# Side-chain substitutions in a minibinder against a halobacterial DUF433 protein

A binder at this site on the DUF433 domain-containing protein from Halobacteria has to satisfy several kinds of chemistry at once. Exposed hydrophobic side chains lie among acidic and basic ones, spread over helices, loops and a C-terminal tail. Covering the nonpolar surface also takes water away from its polar neighbours, which then need new partners.

Target sequence: MTIVADEDILGGEPRVEGTRIGVRHIAGKVVSGGQTPAYVADQYDISLASVYEALSYYYANLEEMKGFERENAEAFERVHDDGLQPKEPVS

Starting binder, 88 residues: ERWIAFYFDPKDKEGRKEFLRLAKKLGITVYRSDNPNVYFVRVSDLKKLASAKQKLKNDFIALLNFAYDHDTGVEIKDMHDYIEKLVQ

In silico complex, binder last:
């Protein structure tokens, strides 16, 4: 199992190969959220090995991961500041 | 009405399409906004995820970059946890 990044998936964020589950998402649950790797693996229906691979990537690439966290936070602030409202249903 | 906003990175060309497809499969009504990368869903509709098969719920949740509670302005850091609490 490997960690991959593709510009057209999750905006280029590193993710578990074959999934749309990002390293940032796994690290958020385990590192910040205090959930066990085994619980997170079960929750996402991925191998425990994949969770540990994501965590290894996170700690080996902290500056890259901080960059994605910053981009996400900036996007959230812009979106929230825009005062968006629900309009018409899509479907 | 309580609303959750879902954001998709502009570079994630397929994530937005798949989100809309899965929402339709789940019976969740999705609403547009003035930002093509932001959609709204009623909190009452999100409860449908709590009873969905685990794979479908996980696939839906894995598509978004972030979500926030529109009424409070607070980012939802763990959508699995949020949905579980909605049905308690």
């Amino acid at each position: 199992m490997t960690i991959v990044a593709d510009e057209d998936i999750l905006g280029g964020e590193p993710r578990v190969e074959g999934t749309r589950i990002g390293v940032r998402h796994i690290a958020g649950k385990v590192v910040s959220g205090g959930q066990t790797p085994a619980y997170v693996a079960d929750q996402y229906d991925i191998s425990l090995a994949s969770v540990y691979e994501a965590l290894s990537y996170y700690y080996a690439n902290l500056e890259e991961m901080k960059g994605f966290e910053r981009e996400n936070a900036e996007a959230f602030e812009r979106v929230h500041d825009d005062g968006l409202q629900p309009k018409e249903p899509v479907s | 009405e309580r609303w959750i906003a879902f954001y998709f990175d502009p570079k994630d060309k397929e994530g937005r399409k798949e989100f809309l497809r899965l929402a339709k499969k789940l019976g969740i009504t999705v609403y547009r906004s003035d930002n093509p990368n932001v959609y709204f869903v009623r909190v009452s509709d999100l409860k449908k995820l709590a009873s969905a098969k685990q794979k479908l719920k996980n696939d839906f949740i894995a598509l978004l970059n972030f979500a926030y509670d529109h009424d409070t302005g607070v980012e939802i850091k763990d959508m699995h946890d949020y949905i579980e609490k909605l049905v308690q």

All structures and changes in binding described here were computed by a prediction model, and none was measured at the bench. Each variant was made from the best design so far, called the baseline, and its substitutions were carried forward only if it improved on that baseline.

## Ala62Trp and Tyr68His

Predicted affinity fell with Ala62Trp and Tyr68His. In the binder's third strand, Tyr68 had rested against the target's Phe76, Val79 and His80, whereas the smaller histidine reached only Phe76. In the third helix, tryptophan exchanged alanine's contact with target Arg20 for Ile21 and Tyr44, and binder Gln54 lost its hydrogen bond to the backbone of target Gln43. Either thinner hydrophobic coverage or the added bulk could explain the decline.

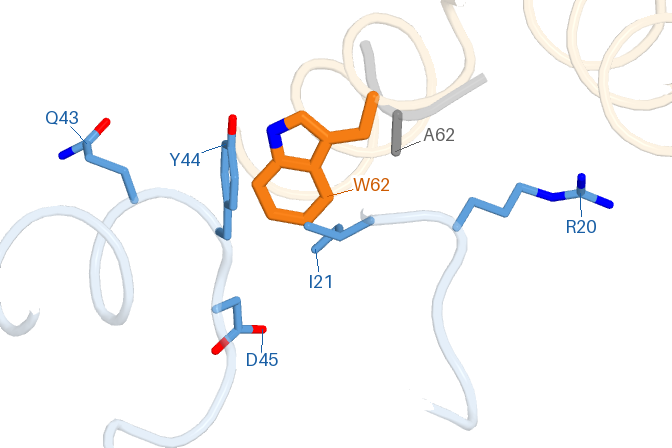
Ala62Trp is shown with target Arg20, Ile21 and Tyr44, with the old side chain gray, the new one orange and target residues blue. Dashes in these pictures mark polar contacts in a single prediction; the text counts only contacts that most of the models share.

## Asp9Pro and His80Arg

The variant carrying Asp9Pro and His80Arg was less likely to bind, by the model. His80, in the binder's fourth helix, had hydrogen-bonded to target Lys29 while lying against Gln43 and Tyr44. Arginine bonded to Gln43 but let go of Lys29 and Tyr44; unlike neutral histidine, it cannot accept a hydrogen bond from lysine. Proline also removed a loop contact with target Gly11, so the cost may have been shared.

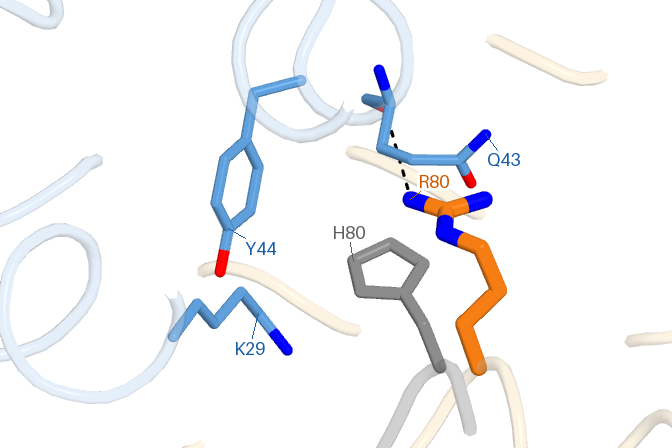
His80Arg is shown beside target Lys29, Gln43 and Tyr44.

## Lys13Tyr and Val38Leu

Lys13Tyr with Val38Leu left predicted affinity about where it was. Leucine, in the binder's second strand, met the same target residues as valine, Val79 and Leu84, as might be expected of an aliphatic exchange. The binder's loop residue Lys13 had only grazed target Asp8, and tyrosine found no lasting partner. Neither substitution was kept.

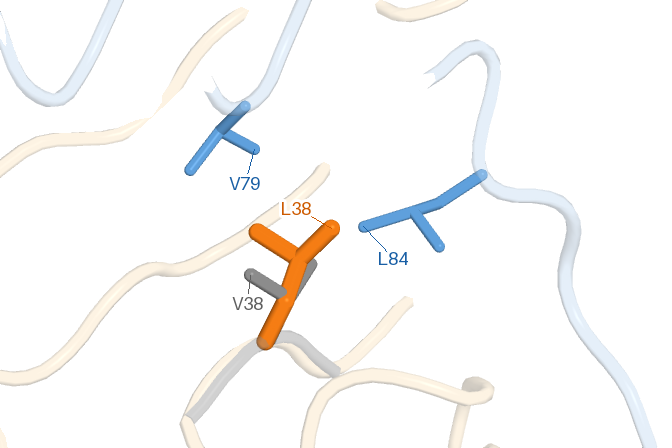
Val38Leu is shown with target Val79 and Leu84.

## Asp34Glu and Glu84Ala

By the model, Asp34Glu and Glu84Ala made binding neither more nor less likely. Lengthening the binder's loop aspartate broke its salt bridge with target Lys87, while Glu84, in the fourth helix, had only a glancing contact with target Tyr39 to lose. The salt bridge therefore seemed to contribute little, as is common when water competes for both charges.

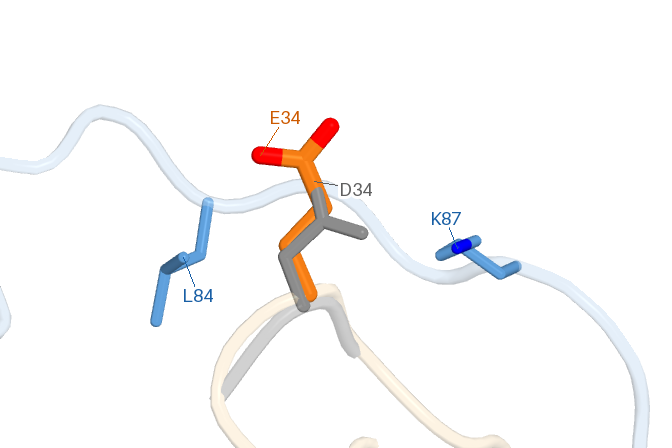
Asp34Glu is shown near target Leu84 and Lys87.

## Ala62Asn and Phe66Tyr

Together, Ala62Asn and Phe66Tyr lowered predicted affinity. Phe66, in the binder's third strand, had covered a nonpolar helical patch formed by target Ala75, Phe76 and Val79. Tyrosine kept Phe76 but left the others, touching target Asn72 and hydrogen-bonding to Glu13. Its hydroxyl may have drawn the ring toward more polar surroundings. Binder Asn62 meanwhile moved from target Arg20 to Ile21 and Tyr44, as tryptophan had, so both substitutions remained suspects.

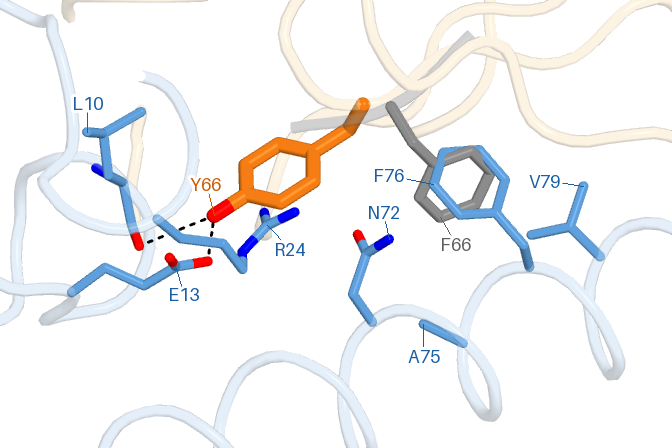
Phe66Tyr is shown among target Glu13, Asn72, Ala75, Phe76 and Val79.

## Lys13Arg and Arg32Tyr

Predicted affinity held steady with Lys13Arg and Arg32Tyr. Binder Arg32 lay in a loop alongside the target's tail. Tyrosine gave up the salt bridge to target Glu88, but preserved the main-chain hydrogen bonds to Lys87 and Glu88 and added contact with Pro89. This suggested that backbone pairing and packing mattered more here than charge. Binder Arg13, like the lysine, merely brushed target Asp8.

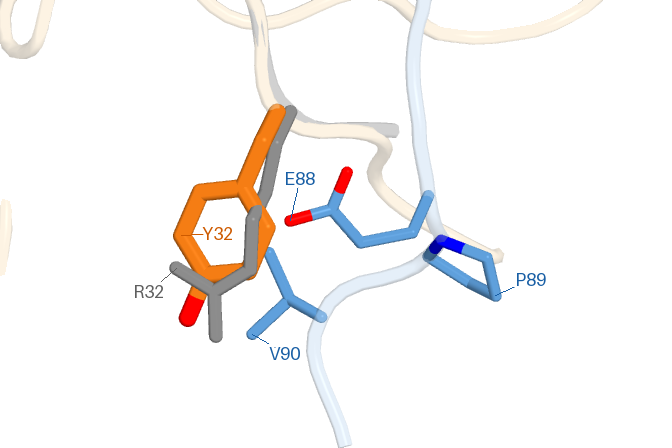
Arg32Tyr is shown alongside target Glu88, Pro89 and Val90.

## Tyr7Met and Leu63Asp

The Tyr7Met and Leu63Asp variant was about as likely to bind as the baseline, by the model. In the binder's third helix, aspartate stayed against target Arg20 and added a salt bridge to it. In the first strand, methionine retained target Val79 but lost Ala75, and binder Tyr68 slipped off Val79. A polar gain may have offset a packing loss, or neither may have mattered much.

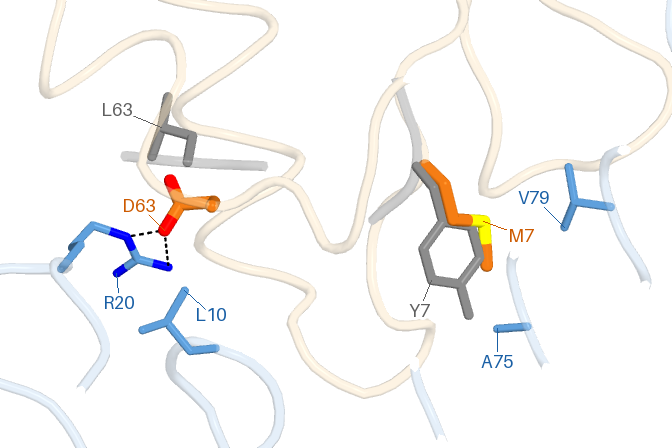
Tyr7Met and Leu63Asp are shown with target Leu10, Arg20, Ala75 and Val79.

## Ser33Gly and Leu63Phe

With Ser33Gly and Leu63Phe, predicted affinity dropped. Phenylalanine lay against target Arg20 as leucine had, and binder loop position 33 scarcely met the target in either form. The losses came elsewhere: binder Asp12 no longer rested on target Ile9 and Leu10, nor binder Val30 on target Val90. A bulky ring or a more flexible loop might have unsettled these regions, though the direct contacts offered no explanation.

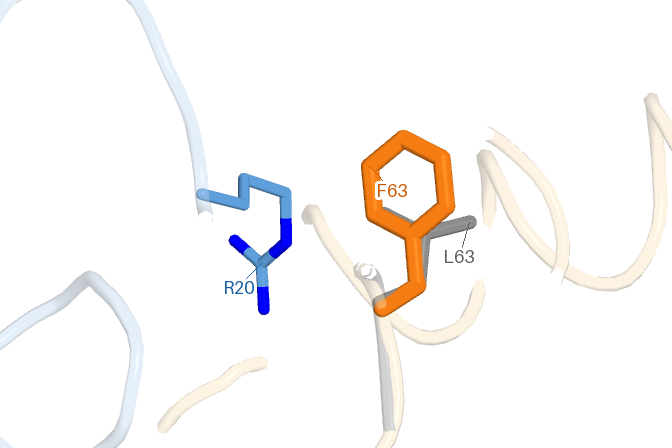
Leu63Phe is shown next to target Arg20.

## Tyr7His and His80Leu

Tyr7His and His80Leu brought a steep fall in predicted affinity. Leucine could not reproduce the histidine's hydrogen bond to target Lys29, lost Tyr44 and only skimmed Gln43. Binder His7 kept target Val79 and lost Ala75, the same pattern that had been tolerated with methionine. That comparison pointed to the removal of binder His80 as the likelier cause, without isolating it.

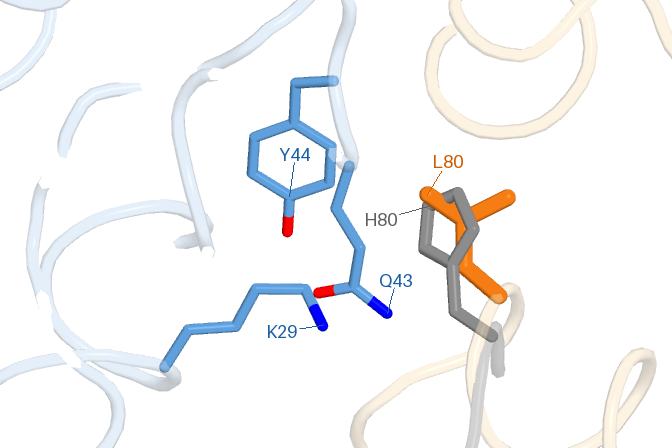
His80Leu is shown with target Lys29, Gln43 and Tyr44.

## Asp12Met and Asp78Trp

The model made binding less likely for Asp12Met with Asp78Trp. Both binder loop aspartates had combined a salt bridge with a hydrogen bond: Asp12 with target Arg20 and the Leu10 backbone, Asp78 with target Lys29 and Gln35. Their replacements offered only packing, methionine against target Leu10 and Gly11, tryptophan against Gly28 and Lys29. Binder Asp81 picked up a salt bridge to Lys29, but this apparently did not make up for the disrupted polar network.

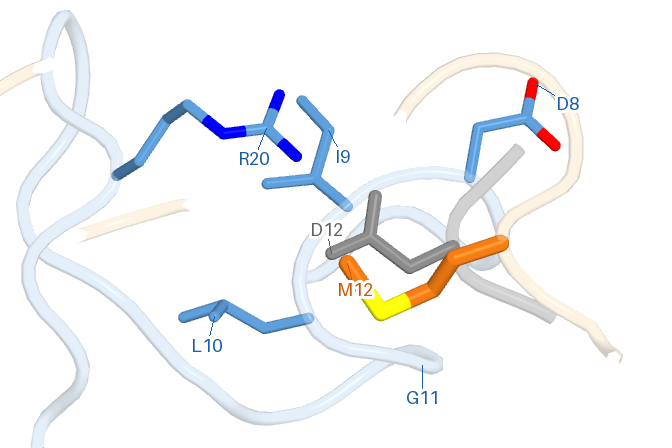
Asp12Met is shown near target Ile9, Leu10, Gly11 and Arg20.

## Asp9Glu and Asn58Asp

Predicted affinity declined in the variant with Asp9Glu and Asn58Asp. Glutamate preserved the loop contact with target Gly11. Asn58, in the binder's third helix, had hydrogen-bonded to the backbone of target Gln43 and leaned on Tyr44, but aspartate hardly engaged either. A carboxylate cannot donate to a backbone carbonyl, and nearby target Asp45 may have repelled it. Binder Gln54 and His80 also lost their hydrogen bonds, suggesting that this cluster was interdependent.

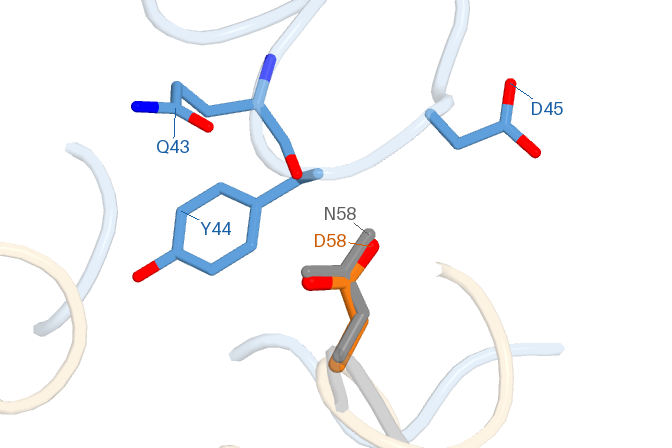
Asn58Asp is shown beside target Gln43, Tyr44 and Asp45.

## Leu63Asn and Glu75Arg

Predicted affinity rose with Leu63Asn and Glu75Arg, and this variant became the baseline. Asparagine added a hydrogen bond to target Arg20 that leucine's side chain could not make. In a binder loop, Arg75 retained contact with target Phe76 and hydrogen-bonded to Asn72, which also gained a bond from binder Asn65. These additions plausibly outweighed the arginine's approach to the positively charged target Arg24, although neither substitution could be credited alone.

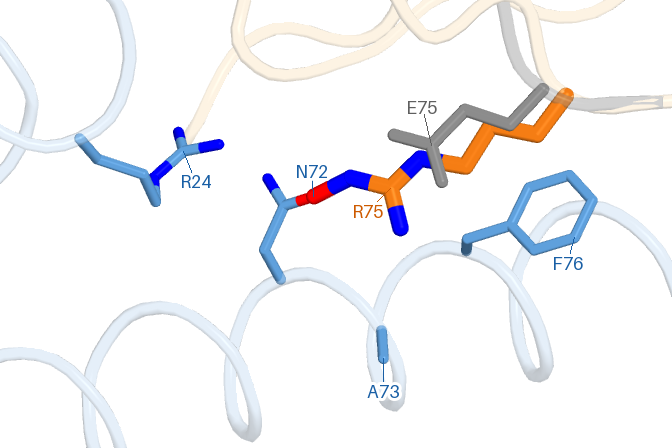
Glu75Arg is shown with target Arg24, Asn72, Ala73 and Phe76.

## Arg16Lys and Glu18Arg

Arg16Lys and Glu18Arg made the design more likely to bind, by the model, and both were carried forward. They lay in the binder's first helix, where neither original residue had a persistent target contact. Lys16 still had none, while Arg18 reached target Arg20, against which binder Asn63 ceased to pack. Arginines can stack despite their like charges, but the contacts did not clearly account for the gain.

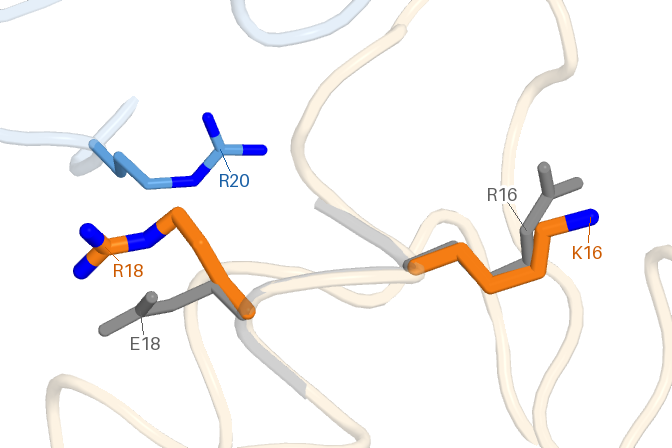
Glu18Arg and Arg16Lys are shown with target Arg20.

## Arg18Glu and Asn58Glu

Against this baseline, Arg18Glu and Asn58Glu reduced predicted affinity. Restoring binder Glu18 removed the contact with target Arg20, despite the complementary charge. Binder Glu58 touched target Gln43 but lacked asparagine's hydrogen bonds to the Gln43 and Tyr44 backbone, and binder His80 again lost its bond to target Lys29. This resembled the aspartate result at position 58, though the reversal at 18 may also have contributed.

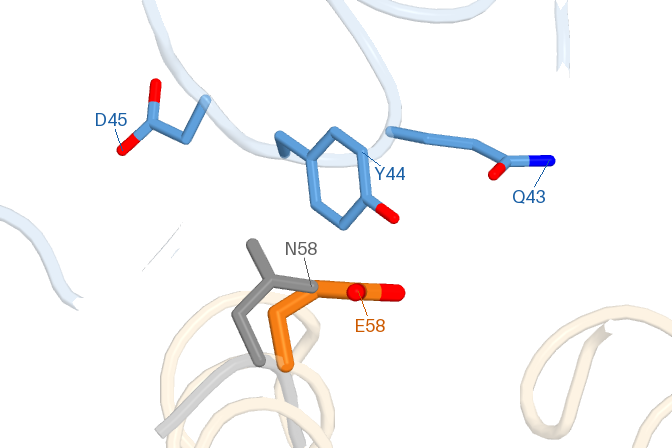
Asn58Glu is shown near target Gln43, Tyr44 and Asp45.

## Gln54Ala and Phe66Tyr

The variant with Gln54Ala and Phe66Tyr was far less likely to bind, by the model. Alanine removed a hydrogen bond from the binder's third helix to the backbone of target Gln43. Tyrosine left target Ala75, Phe76 and Val79 altogether and bonded to Asn72, while binder Asn65 lost its own bonds to that residue. The hydroxyl seemed to have displaced an existing polar interaction at the expense of hydrophobic packing, although the loss of Gln54 could have added to the damage.

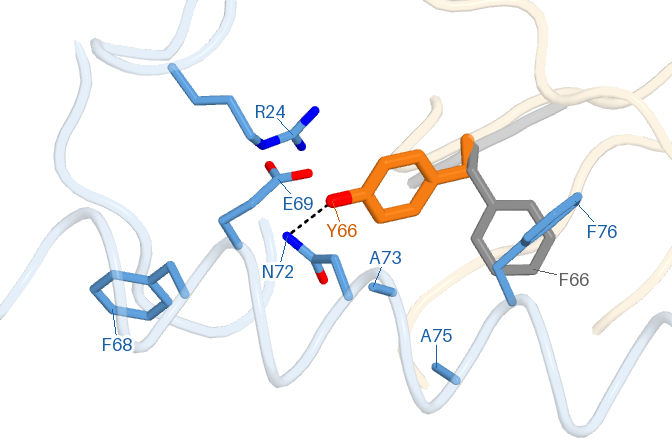
Phe66Tyr is shown with target Arg24, Asn72, Ala75 and Phe76.

## Asp12Arg and Arg75Met

After Asp12Arg and Arg75Met, predicted affinity fell. Reversing the charge at binder position 12 traded the salt bridge with target Arg20 for one with Glu13 and brought a positive charge close to target Arg24. Binder Met75 still covered target Phe76, but the side-chain hydrogen bonds to Asn72 from binder positions 75 and 65 disappeared. Both substitutions disturbed polar pairings, and either could have been responsible.

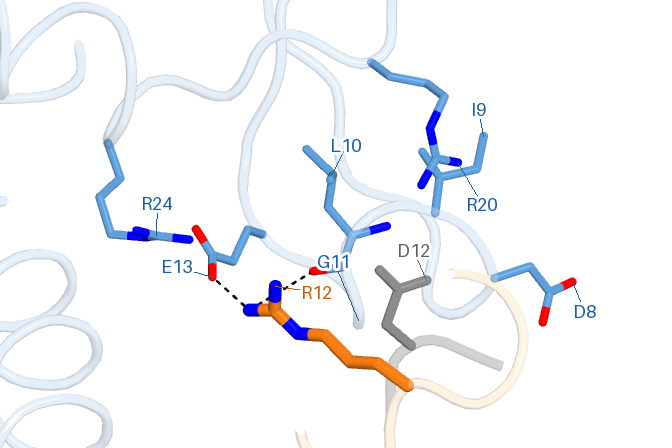
Asp12Arg is shown among target Leu10, Glu13, Arg20 and Arg24.

## Arg18Gln and Phe66Tyr

Predicted affinity fell sharply with Arg18Gln and Phe66Tyr. Glutamine made only a marginal contact with target Arg20, and tyrosine again abandoned the target's hydrophobic patch for Asn72. Binder Tyr68 also parted from target His80. Phe66Tyr had now accompanied a decline with three different partner substitutions, which strongly suggested, short of a test on its own, that this position suited an unmodified phenyl ring.

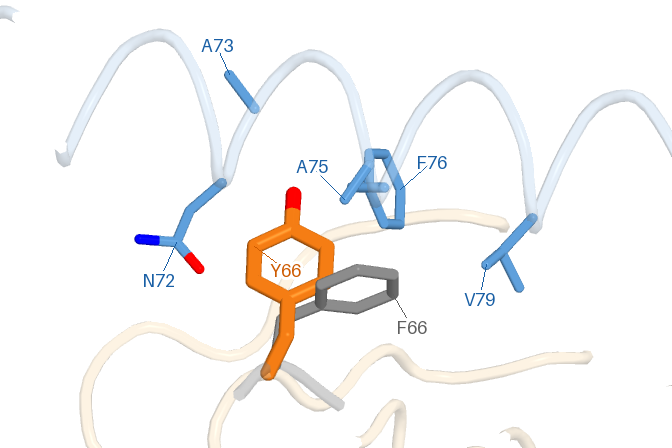
Phe66Tyr is shown beside target Asn72, Ala75, Phe76 and Val79.

## Val30Pro and Asn35Asp

Val30Pro and Asn35Asp raised predicted affinity, and both joined the baseline. In the binder loop along the target's tail, proline kept valine's main-chain hydrogen bond and packing with target Val90. Aspartate stayed against target Leu84, despite the like charge of target Asp82 nearby. Elsewhere, binder Lys13 gained a main-chain bond to target Asp8, while binder Asp12 lost its bond to target Leu10 and binder Arg32 its salt bridge to target Glu88. Proline may have stiffened the loop in a useful shape, but the contacts alone did not explain the rise.

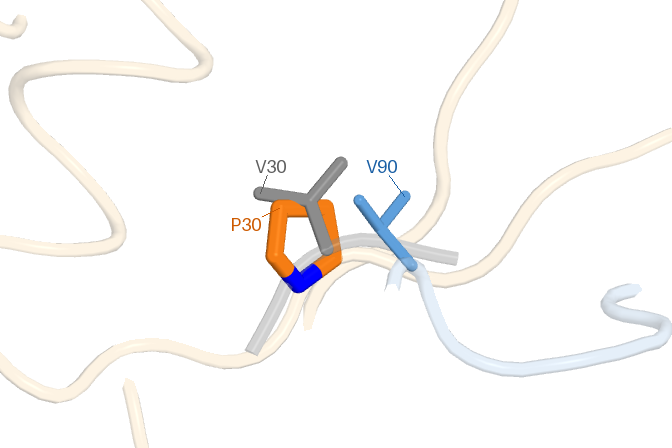
Val30Pro is shown with target Val90.

## The resulting design

This last variant was the best overall, with a predicted affinity far above that of the start and a confidently modelled interface. It carried Arg16Lys, Glu18Arg, Val30Pro, Asn35Asp, Leu63Asn and Glu75Arg.

Final sequence: ERWIAFYFDPKDKEGKKRFLRLAKKLGITPYRSDDPNVYFVRVSDLKKLASAKQKLKNDFIANLNFAYDHDTGVRIKDMHDYIEKLVQ

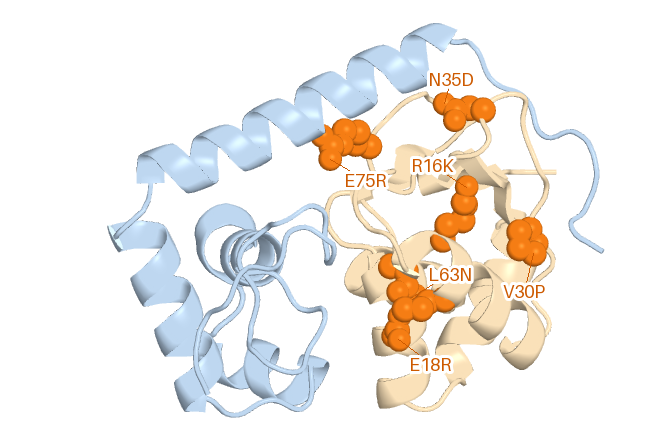
The whole final complex is shown with the target pale blue, the binder pale orange and the side chains that differ from the start as orange spheres.

## What this target wants from a binder

Because substitutions came in pairs, preferences at single positions remain inferences. The predictions favored aromatic coverage of the target helix bearing Ala75, Phe76 and Val79, supplied by binder Phe66 and Tyr68. Beside this patch, they favored hydrogen bonds to target Asn72 from binder Arg75 and Asn65.

Around target Lys29, Gln43 and Tyr44, the predictions favored specific polar partners: neutral amides at binder positions 54 and 58, aspartate at 78 and histidine at 80. Target Arg20 was best accommodated by binder Asp12, Asn63 and Arg18, with a small alanine at 62. Along the target's tail, the favored design used main-chain pairing through Pro30 and Arg32, with packing from Trp3, Tyr31 and Phe40, which were never varied. Salt bridges to that tail appeared dispensable.

The changes to avoid in the binder, by these predictions, were a hydroxyl on the ring at 66, an acid at 58, larger residues at 62, and replacement of Asp12 or His80 with hydrophobic residues or arginine. A new contact seldom appeared to help when it displaced well-matched packing or an established network of hydrogen bonds.